A phenylalanine on a surface loop, with lysines nearby, was the landmark of this site on a sulfurtransferase from a Planctomycetaceae bacterium. A 66-residue minibinder was altered against it in steps, each made on the best design so far, called the template. All structures and outcomes were computed predictions, and none was confirmed by experiment.

Target sequence: MTKWKRLTSTAGIAVLVLLGSGCGQNRFQQEVETEKVAVKLARHMAEGEYEVISTAELKVLLEKKPEMVLVDAMPYEASFRKQHISGAVQFLFPKGTMETWDSGETAGKSEEEYEALLGEDKDKLVVVYCGFTACGRSHNAALWARRKGYKNVKRYPGGIYAWKGMGLPTVAAE

Starting binder: QDALEDLVRQQVRQQQAQAIQQRRQRREQNGQAETVEDVGNDVIDEADVEEATAKVLAEIRALLGQ

Predicted complex (target, then binder):
Amino acid sequence: MTKWKRLTSTAGIAVLVLLGSGCGQNRFQQEVETEKVAVKLARHMAEGEYEVISTAELKVLLEKKPEMVLVDAMPYEASFRKQHISGAVQFLFPKGTMETWDSGETAGKSEEEYEALLGEDKDKLVVVYCGFTACGRSHNAALWARRKGYKNVKRYPGGIYAWKGMGLPTVAAE
Amino acid sequence: QDALEDLVRQQVRQQQAQAIQQRRQRREQNGQAETVEDVGNDVIDEADVEEATAKVLAEIRALLGQ
Repeated sequence: MTKWKRLTSTAGIAVLVLLGSGCGQNRFQQEVETEKVAVKLARHMAEGEYEVISTAELKVLLEKKPEMVLVDAMPYEASFRKQHISGAVQFLFPKGTMETWDSGETAGKSEEEYEALLGEDKDKLVVVYCGFTACGRSHNAALWARRKGYKNVKRYPGGIYAWKGMGLPTVAAE
Repeated sequence: QDALEDLVRQQVRQQQAQAIQQRRQRREQNGQAETVEDVGNDVIDEADVEEATAKVLAEIRALLGQ
């Protein structure tokens, strides 16, 4: 038994070919993951009837300091207190779609308290965000802003992750 | 204490990554379709890491009488 001629066998050649092509397959698998997030976002936009804004667009918008409300939908102690976009106000929403208001998922707060946070001007720009694009917290924030009659609602899907990923600063609360 | 907190945070993050991997494998083994909610839950959420880290640190400090 030569270890011999195993070598020159088709099995040896097949192994080398598979190893040589492995790097290209990661890009195909990454596209599957991108598709899942994109489909989720598209379905949420259709359900909530809100628009979306990119990190670059939000950065430019905030530099102009328009009349708007910026909502951070993250937990206070675990997230907002430690880091948030400057000027944001906090209101917790759950990750799963909240089809009916459940104050147990909003830190005990009511629809009316959310309305009070957003203010009386239903035409004012409302921008909402959470941690990252696949996170559903800001979908709930946008969905319920629309349900309460706010007409100019944008979700910032990239949230804290994309904001920091572009090197933009966050602030802490006391 | 910053070194301990960082160590605990990294361990918590690793445990959450393992939990995500196990949920994905279980869905695959059971022939279950991935839902819209599963997509969001299968990403490491740093707020969840921070919350779990704080709980672990509180337990360690309580055990040490601090």

At the start, binder Arg24, Glu34, Val36 and Val39 lay against the target helix bearing Glu33, Lys36, Val37 and Lys40. The binder loop from Val43 to Asp45 met the landmark Phe132, along with target Lys95 and Tyr161. The binder's third helix continued toward target Ala78 and Lys82.

The first step put valine in place of Glu37 in the binder's second helix and leucine in place of Ile44 in the following loop, and was predicted to improve binding. Glu37 had only grazed target Lys40 and Gly96, and the valine made no lasting contact. Leu44 kept the backbone hydrogen bond to target Tyr161. These contacts did not explain the gain, and both replacements entered the template.

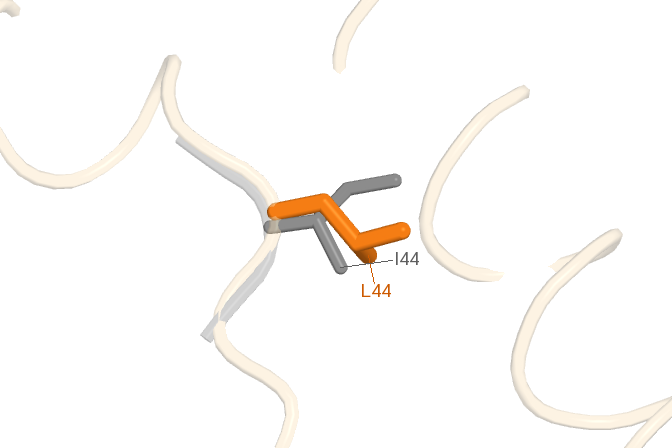
Leucine (orange) in place of Ile44 (gray), with no target residue, blue in other close-ups, near enough to be drawn. These views use one predicted model apiece and draw its polar contacts as dashes; the text goes by what most predictions agree on, which may be fewer bonds.

With glutamine in place of Arg24 in the first helix and phenylalanine in place of Asp48 in the third, the modelled interface deteriorated sharply. Arg24 had formed a salt bridge with target Glu33, and Asp48 with target Lys95. The variant could not be placed reliably, plausibly because neutral side chains could not sustain those pairings.

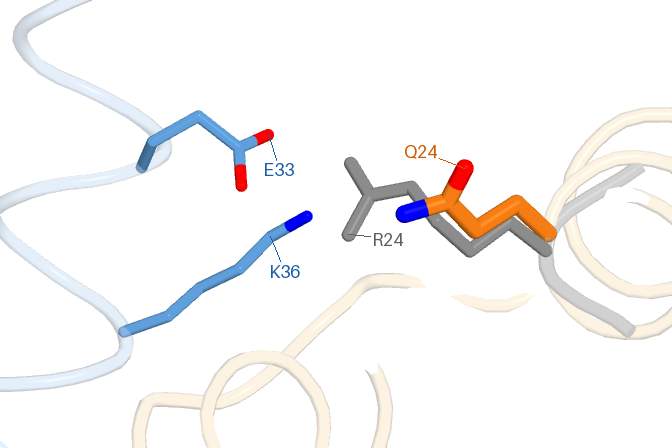
Glutamine in place of Arg24, overlaid on the earlier pose, with target Glu33 and Lys36.

Phenylalanine in place of Arg24, together with serine in place of Ala47 in the third helix, greatly underperformed in silico. The ring merely brushed target Gln25 and Glu33, giving up the salt bridge. Ala47 had lightly touched target Met74, Ala78 and Ser79, whereas serine rested against Pro75. The binder shifted, its Val36 lost a backbone hydrogen bond to target Lys40, and its Glu34 approached the like-charged target Glu33.

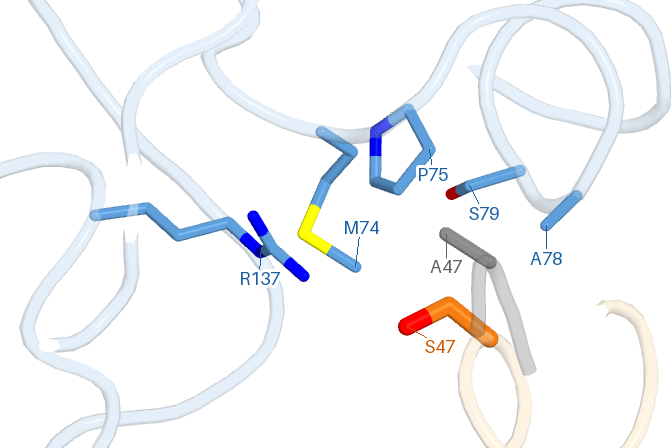
Serine in place of Ala47, with target Met74, Pro75, Ala78, Ser79 and Arg137.

Leucine in place of Val36, in the second helix, was expected to give a stronger binder. It preserved valine's packing and backbone hydrogen bond with target Lys40 and also reached Arg43. The longer side chain probably covered more of the hydrocarbon stems of these basic residues, which offer nonpolar surface beneath their charged tips. Leu36 was carried forward.

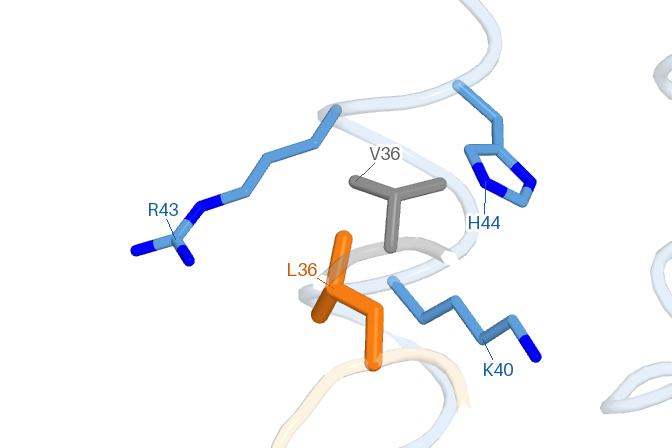
Leucine in place of Val36, with target Lys40, Arg43 and His44.

The next step set arginine in place of Glu46 and glutamine in place of Glu50, both in the third helix, and was predicted to impair binding severely. Glu46 had made a backbone hydrogen bond to target Tyr161, while Glu50 had lain against Ala78 and paired with Lys82. No dependable pose emerged. Removing acids and adding a base likely suited this lysine-rich surface poorly.

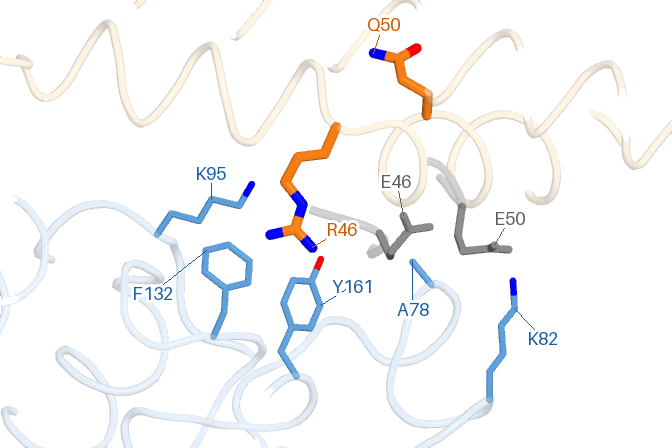
Arginine in place of Glu46 and glutamine in place of Glu50, overlaid on the earlier pose, with target Ala78, Lys82 and Tyr161.

Leucine in place of Val39, in the second helix, made the modelled interface deteriorate greatly. The valine had nestled among target Lys36, Val37 and Lys40, and the variant had no well-defined position on the target. Since this lone replacement kept the side chain nonpolar, the loss suggested a space fitted to valine's size and branching.

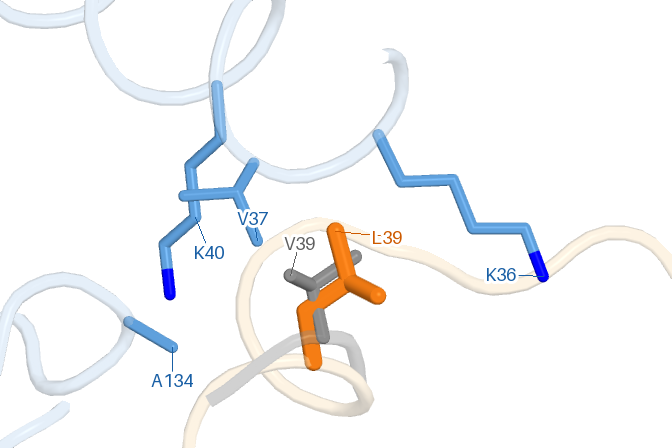
Leucine in place of Val39, with target Lys36, Val37, Lys40 and Ala134.

A design with aspartate in place of Asn41 in the second helix and tyrosine in place of Ala47 was expected to be a much weaker binder. Asn41 had skimmed target Lys95, and Ala47 had sat lightly against Met74, Ala78 and Ser79. The new arrangement was uncertain. Tyrosine may have been too bulky, although its effect could not be separated from the aspartate's.

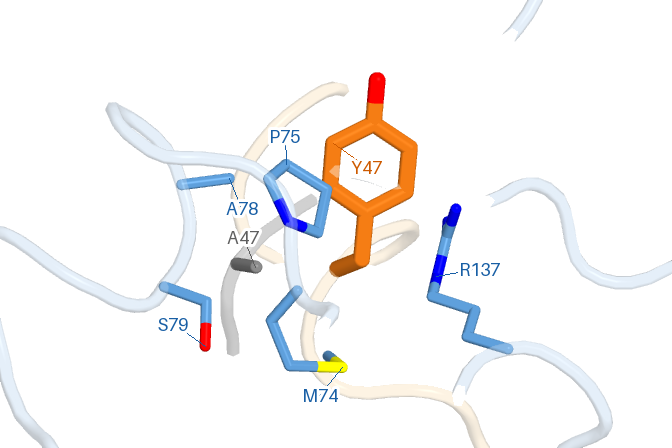
Tyrosine in place of Ala47, with target Met74, Pro75, Ala78, Ser79 and Arg137.

Arginine in place of Leu36 and glycine in place of the loop residue Asp45 underperformed badly in silico. Leu36 had covered target Lys40 and Arg43, and Asp45 had paired with Lys95 while leaning on Phe132. No trustworthy pose remained. Arginine could have been repelled by the basic patch, and glycine could have loosened the loop as well as removing its salt bridge.

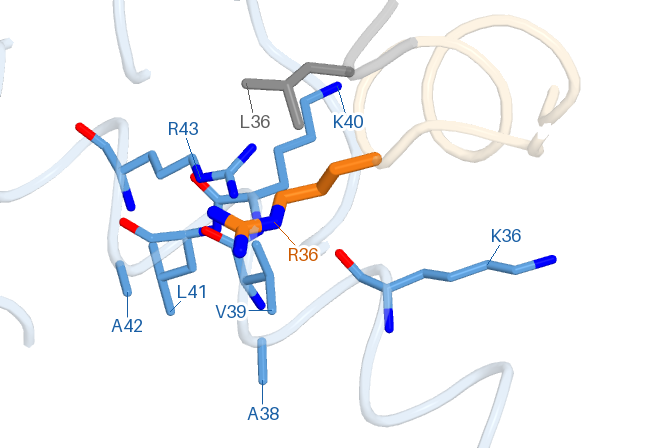
Arginine in place of Leu36, overlaid on the earlier pose, with target residues including Lys40 and Arg43.

With glutamate back in place of Val37 and aspartate in place of Glu46, the modelled interface improved. The binder shifted, and Glu37 made glancing contact with target Lys40, Gly96 and Thr97, where valine had held none. Asp46 retained the backbone hydrogen bond to target Tyr161 and now also packed against it. Either the shorter acid's fit or the restored negative charge might have helped, and both replacements joined the template.

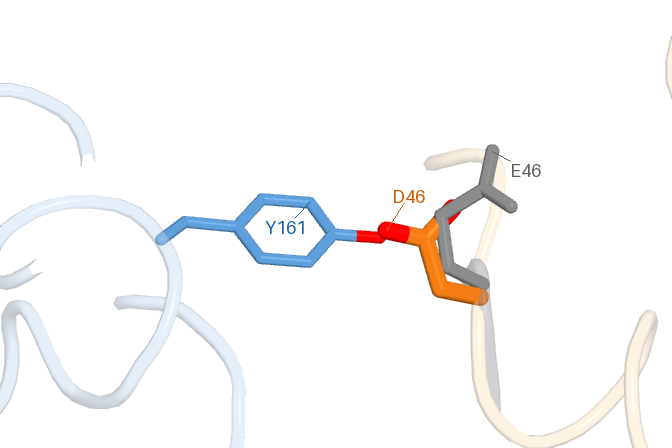
Aspartate in place of Glu46 beside target Tyr161, with the old binder overlaid on the new pose.

Phenylalanine in place of both Leu44 and Asp45 was predicted to impair binding greatly. These loop residues had supplied a backbone hydrogen bond to target Tyr161, a salt bridge to Lys95 and packing against Phe132. The variant found no convincing placement, which suggested that added rings near target Phe132 were no substitute for the existing loop chemistry.

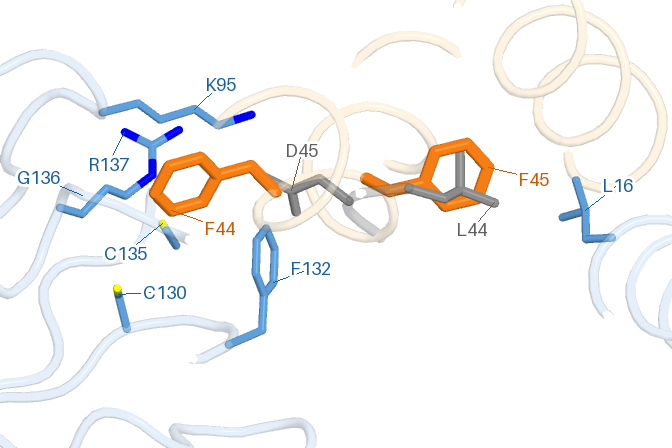
Phenylalanine in place of Leu44 and Asp45, overlaid on the earlier pose, with target residues including Lys95 and Phe132.

A step combining valine in place of Leu36 with tryptophan in place of the loop residue Val43 underperformed in silico. Val43 had rested on target Phe132, and tryptophan additionally reached target Val37 and Ala134. Binder Val36 lay against target Val39, Lys40 and Arg43 but lacked leucine's backbone hydrogen bond. As the binder moved, it gained other hydrogen bonds to target Lys40 and His44, while its Arg24 lost the bridge to Glu33 and its Glu34 stopped packing against Lys36. The new contacts apparently did not repay those displaced.

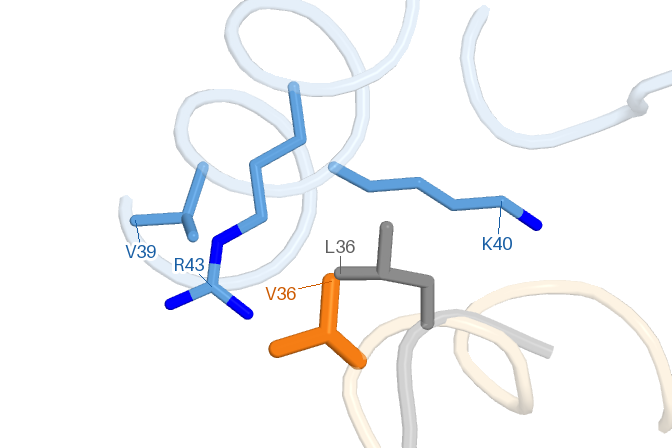
Valine in place of Leu36, with target Val39, Lys40 and Arg43.

Asparagine in place of Asp6 in the first helix, with methionine in place of Val39, was expected to yield a far weaker binder. Position 6 had no persistent target contact before or after. In a shifted pose, methionine kept valine's packing against target Lys36 but lost Val37 and Lys40. Despite new third-helix contacts with target Pro75 and Ala78, the result again pointed to a poor fit for longer side chains at binder position 39.

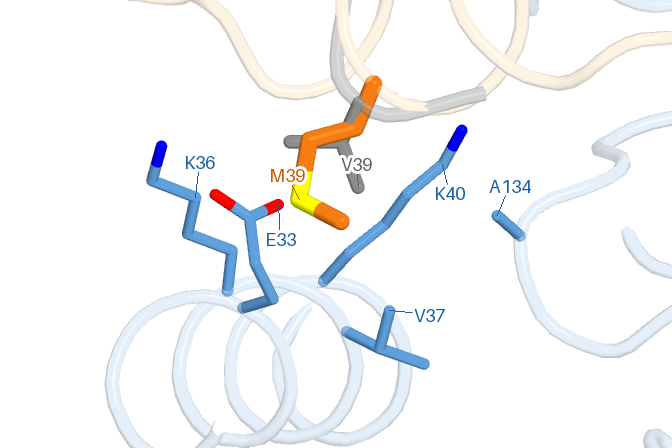
Methionine in place of Val39, with target Glu33, Lys36, Val37, Lys40 and Ala134.

The modelled interface deteriorated steeply with arginine in place of Glu34, in the loop before the second helix. Glutamate had packed and formed a salt bridge with target Lys36. Arginine paired with target Glu33 instead and met Lys36 through a backbone hydrogen bond. The binder moved, gaining contact with target Pro75 and Ala78, but its Arg24 lost Glu33 and its Val39 lost Lys40. The new arginine seemed to compete with Arg24 for the same partner.

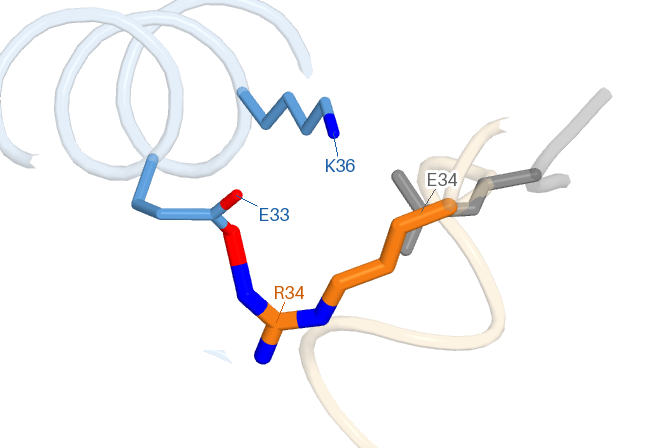
Arginine in place of Glu34, with target Glu33 and Lys36.

Tryptophan in place of Asp46 was predicted to impair binding. It kept the aspartate's backbone hydrogen bond and packing with target Tyr161 and spread onto Ser79, Lys82 and Gln83. The broader contact did not account for the decline, but negative charge near target Lys82 may have been worth more than the added surface.

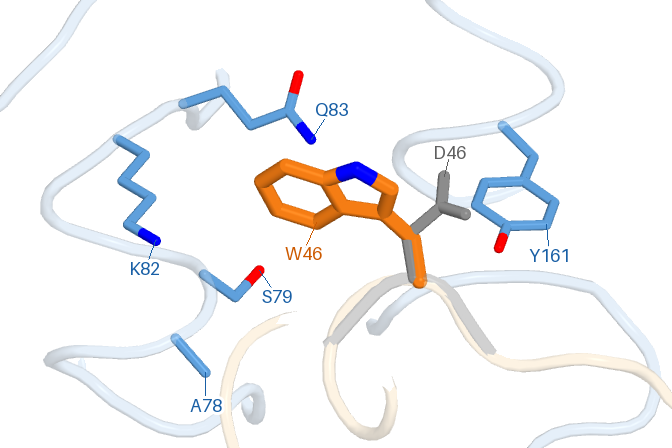
Tryptophan in place of Asp46, with target Ala78, Ser79, Lys82, Gln83 and Tyr161.

Histidine in place of Gln10 in the first helix and tyrosine in place of Leu44 underperformed the template in silico. Neither residue at position 10 engaged the target steadily, and Tyr44 kept the backbone hydrogen bond to target Tyr161. The pose changed, but the contacts left the loss unexplained.

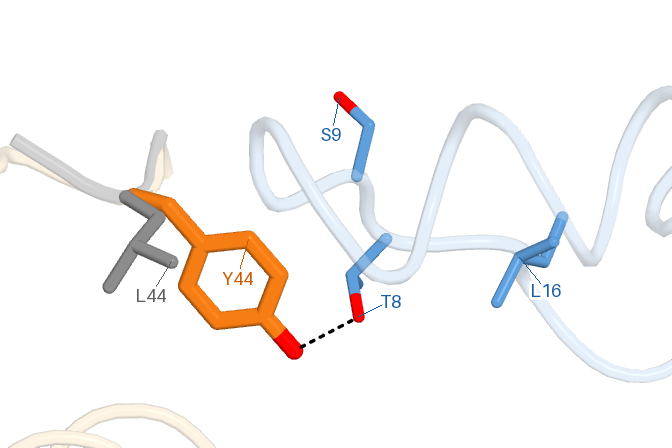
Tyrosine in place of Leu44, with target Thr8, Ser9 and Leu16.

Proline in place of Gln10 and phenylalanine in place of Gly40, in the second helix, were predicted to impair binding heavily. Gln10 had made no regular contact, while Gly40 had just reached target Lys40, Phe132 and Ala134. The variant's pose was unresolved. A ring might have crowded that close approach, or proline might have disturbed the first helix.

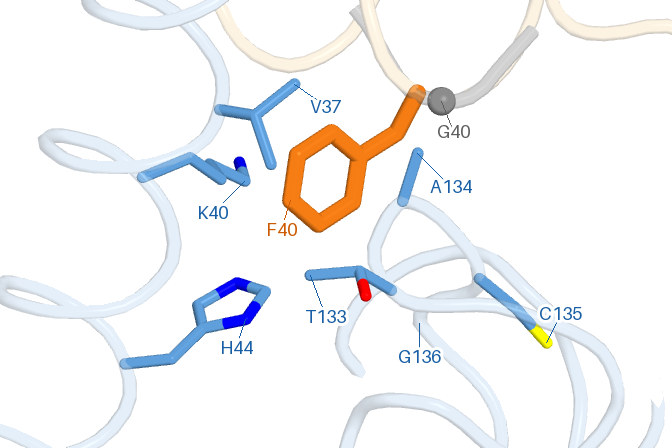
Phenylalanine in place of Gly40, with target residues including Val37, Lys40 and Ala134.

With asparagine in place of Leu7 in the first helix and aspartate in place of Gly40, the design was expected to be a weaker binder. Position 7 remained without stable target contact. Unlike glycine, Asp40 formed a salt bridge with target Lys95, packed against Ala134 and Cys135, and hydrogen-bonded to the Gly136 backbone. The binder shifted, so making room for a side chain may have carried a cost, though losing Leu7 could also have affected the binder's own fold.

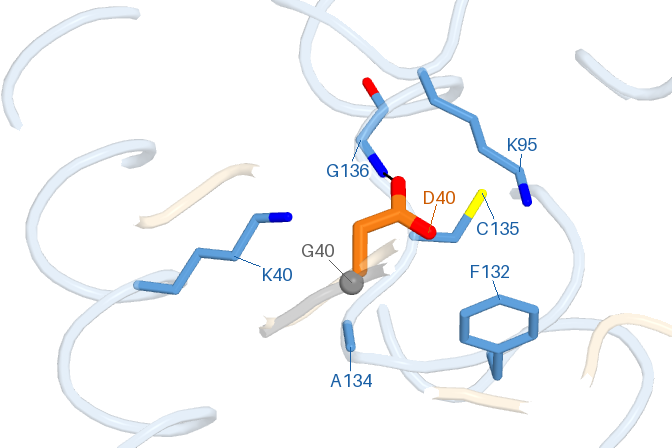
Aspartate in place of Gly40, with target residues including Lys95, Ala134, Cys135 and Gly136.

Proline in place of Gln10, now with phenylalanine in place of Gln16 in the same helix, left predicted binding essentially unchanged. Neither position held on to the target before or after, and the template was kept. The apparent tolerance of proline here made binder Phe40 the likelier cause of the loss in the earlier pairing.

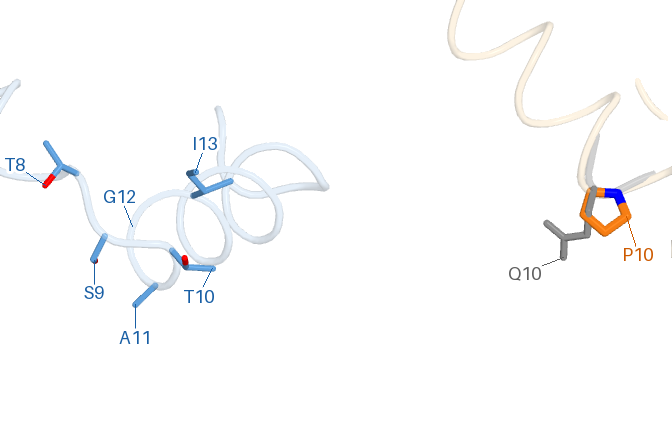
Proline in place of Gln10, with target residues Thr8 through Ile13.

Lysine in place of Glu34 and aspartate in place of Glu37 caused a large deterioration of the modelled interface. Lys34 still lay against target Lys36, but its salt bridge went to Glu33, which binder Arg24 lost as a partner. Asp37 brushed only target Lys40, without glutamate's faint reach to Gly96 and Thr97. The resemblance to the lone arginine replacement implicated the charge reversal at position 34.

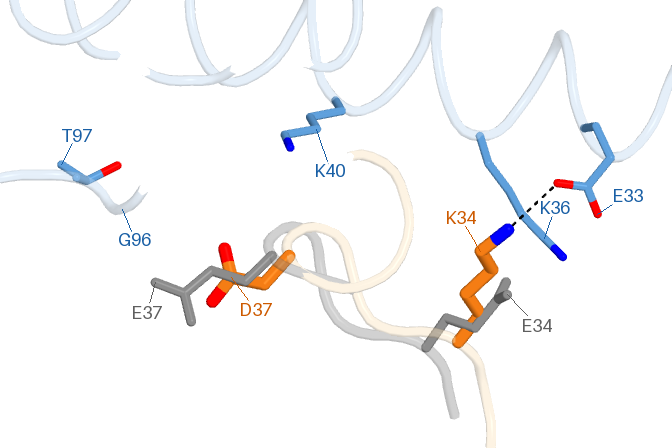
Lysine in place of Glu34 and aspartate in place of Glu37, with target Glu33, Lys36, Lys40, Gly96 and Thr97.

The best design overall was the template established in the ninth step, which was expected to be a much stronger binder than the start and had a confidently modelled interface. It carried leucine in place of Val36, leucine in place of Ile44 and aspartate in place of Glu46, with position 37 returned to glutamate. Of these replacements, only Leu36 had been shown to help the prediction on its own.

Final binder: QDALEDLVRQQVRQQQAQAIQQRRQRREQNGQAETLEDVGNDVLDDADVEEATAKVLAEIRALLGQ

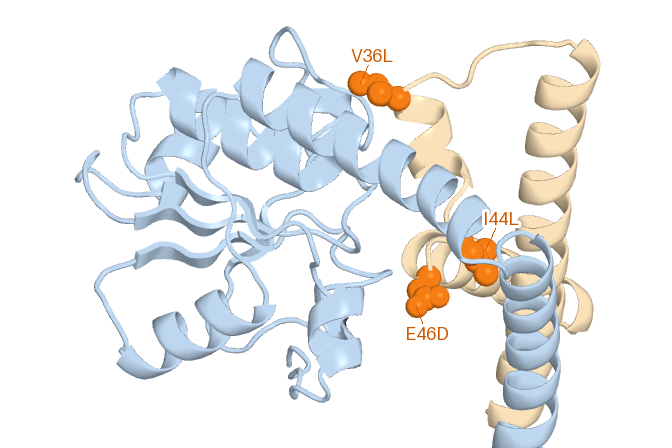
The whole final complex, with the target pale blue, the binder pale orange and side chains differing from the start as orange spheres.

Overall, the predictions favored a binder that met the target's lysines with acids and fitted modest nonpolar side chains between them. Along the target helix, this meant binder Arg24 opposite Glu33, Glu34 opposite Lys36, and leucine at position 36 across Lys40 and Arg43. Binder position 39 was best as valine and position 40 as glycine. In the binder loop, Val43 and Asp45 rested on target Phe132, while the backbones of Leu44 and Asp46 bonded to Tyr161. Binder Asp45 and Asp48 paired with target Lys95, and Glu50 with Lys82, although these acids were only ever replaced alongside other residues.

The predictions most clearly disfavored positive charge at binder position 34, longer side chains at 39 and tryptophan at 46. Paired replacements also argued, less directly, against removing the salt bridges or introducing aromatic rings at positions 40, 43, 44, 45 and 47. Additional contacts did not reliably improve predicted binding, particularly when they displaced an existing charge pair.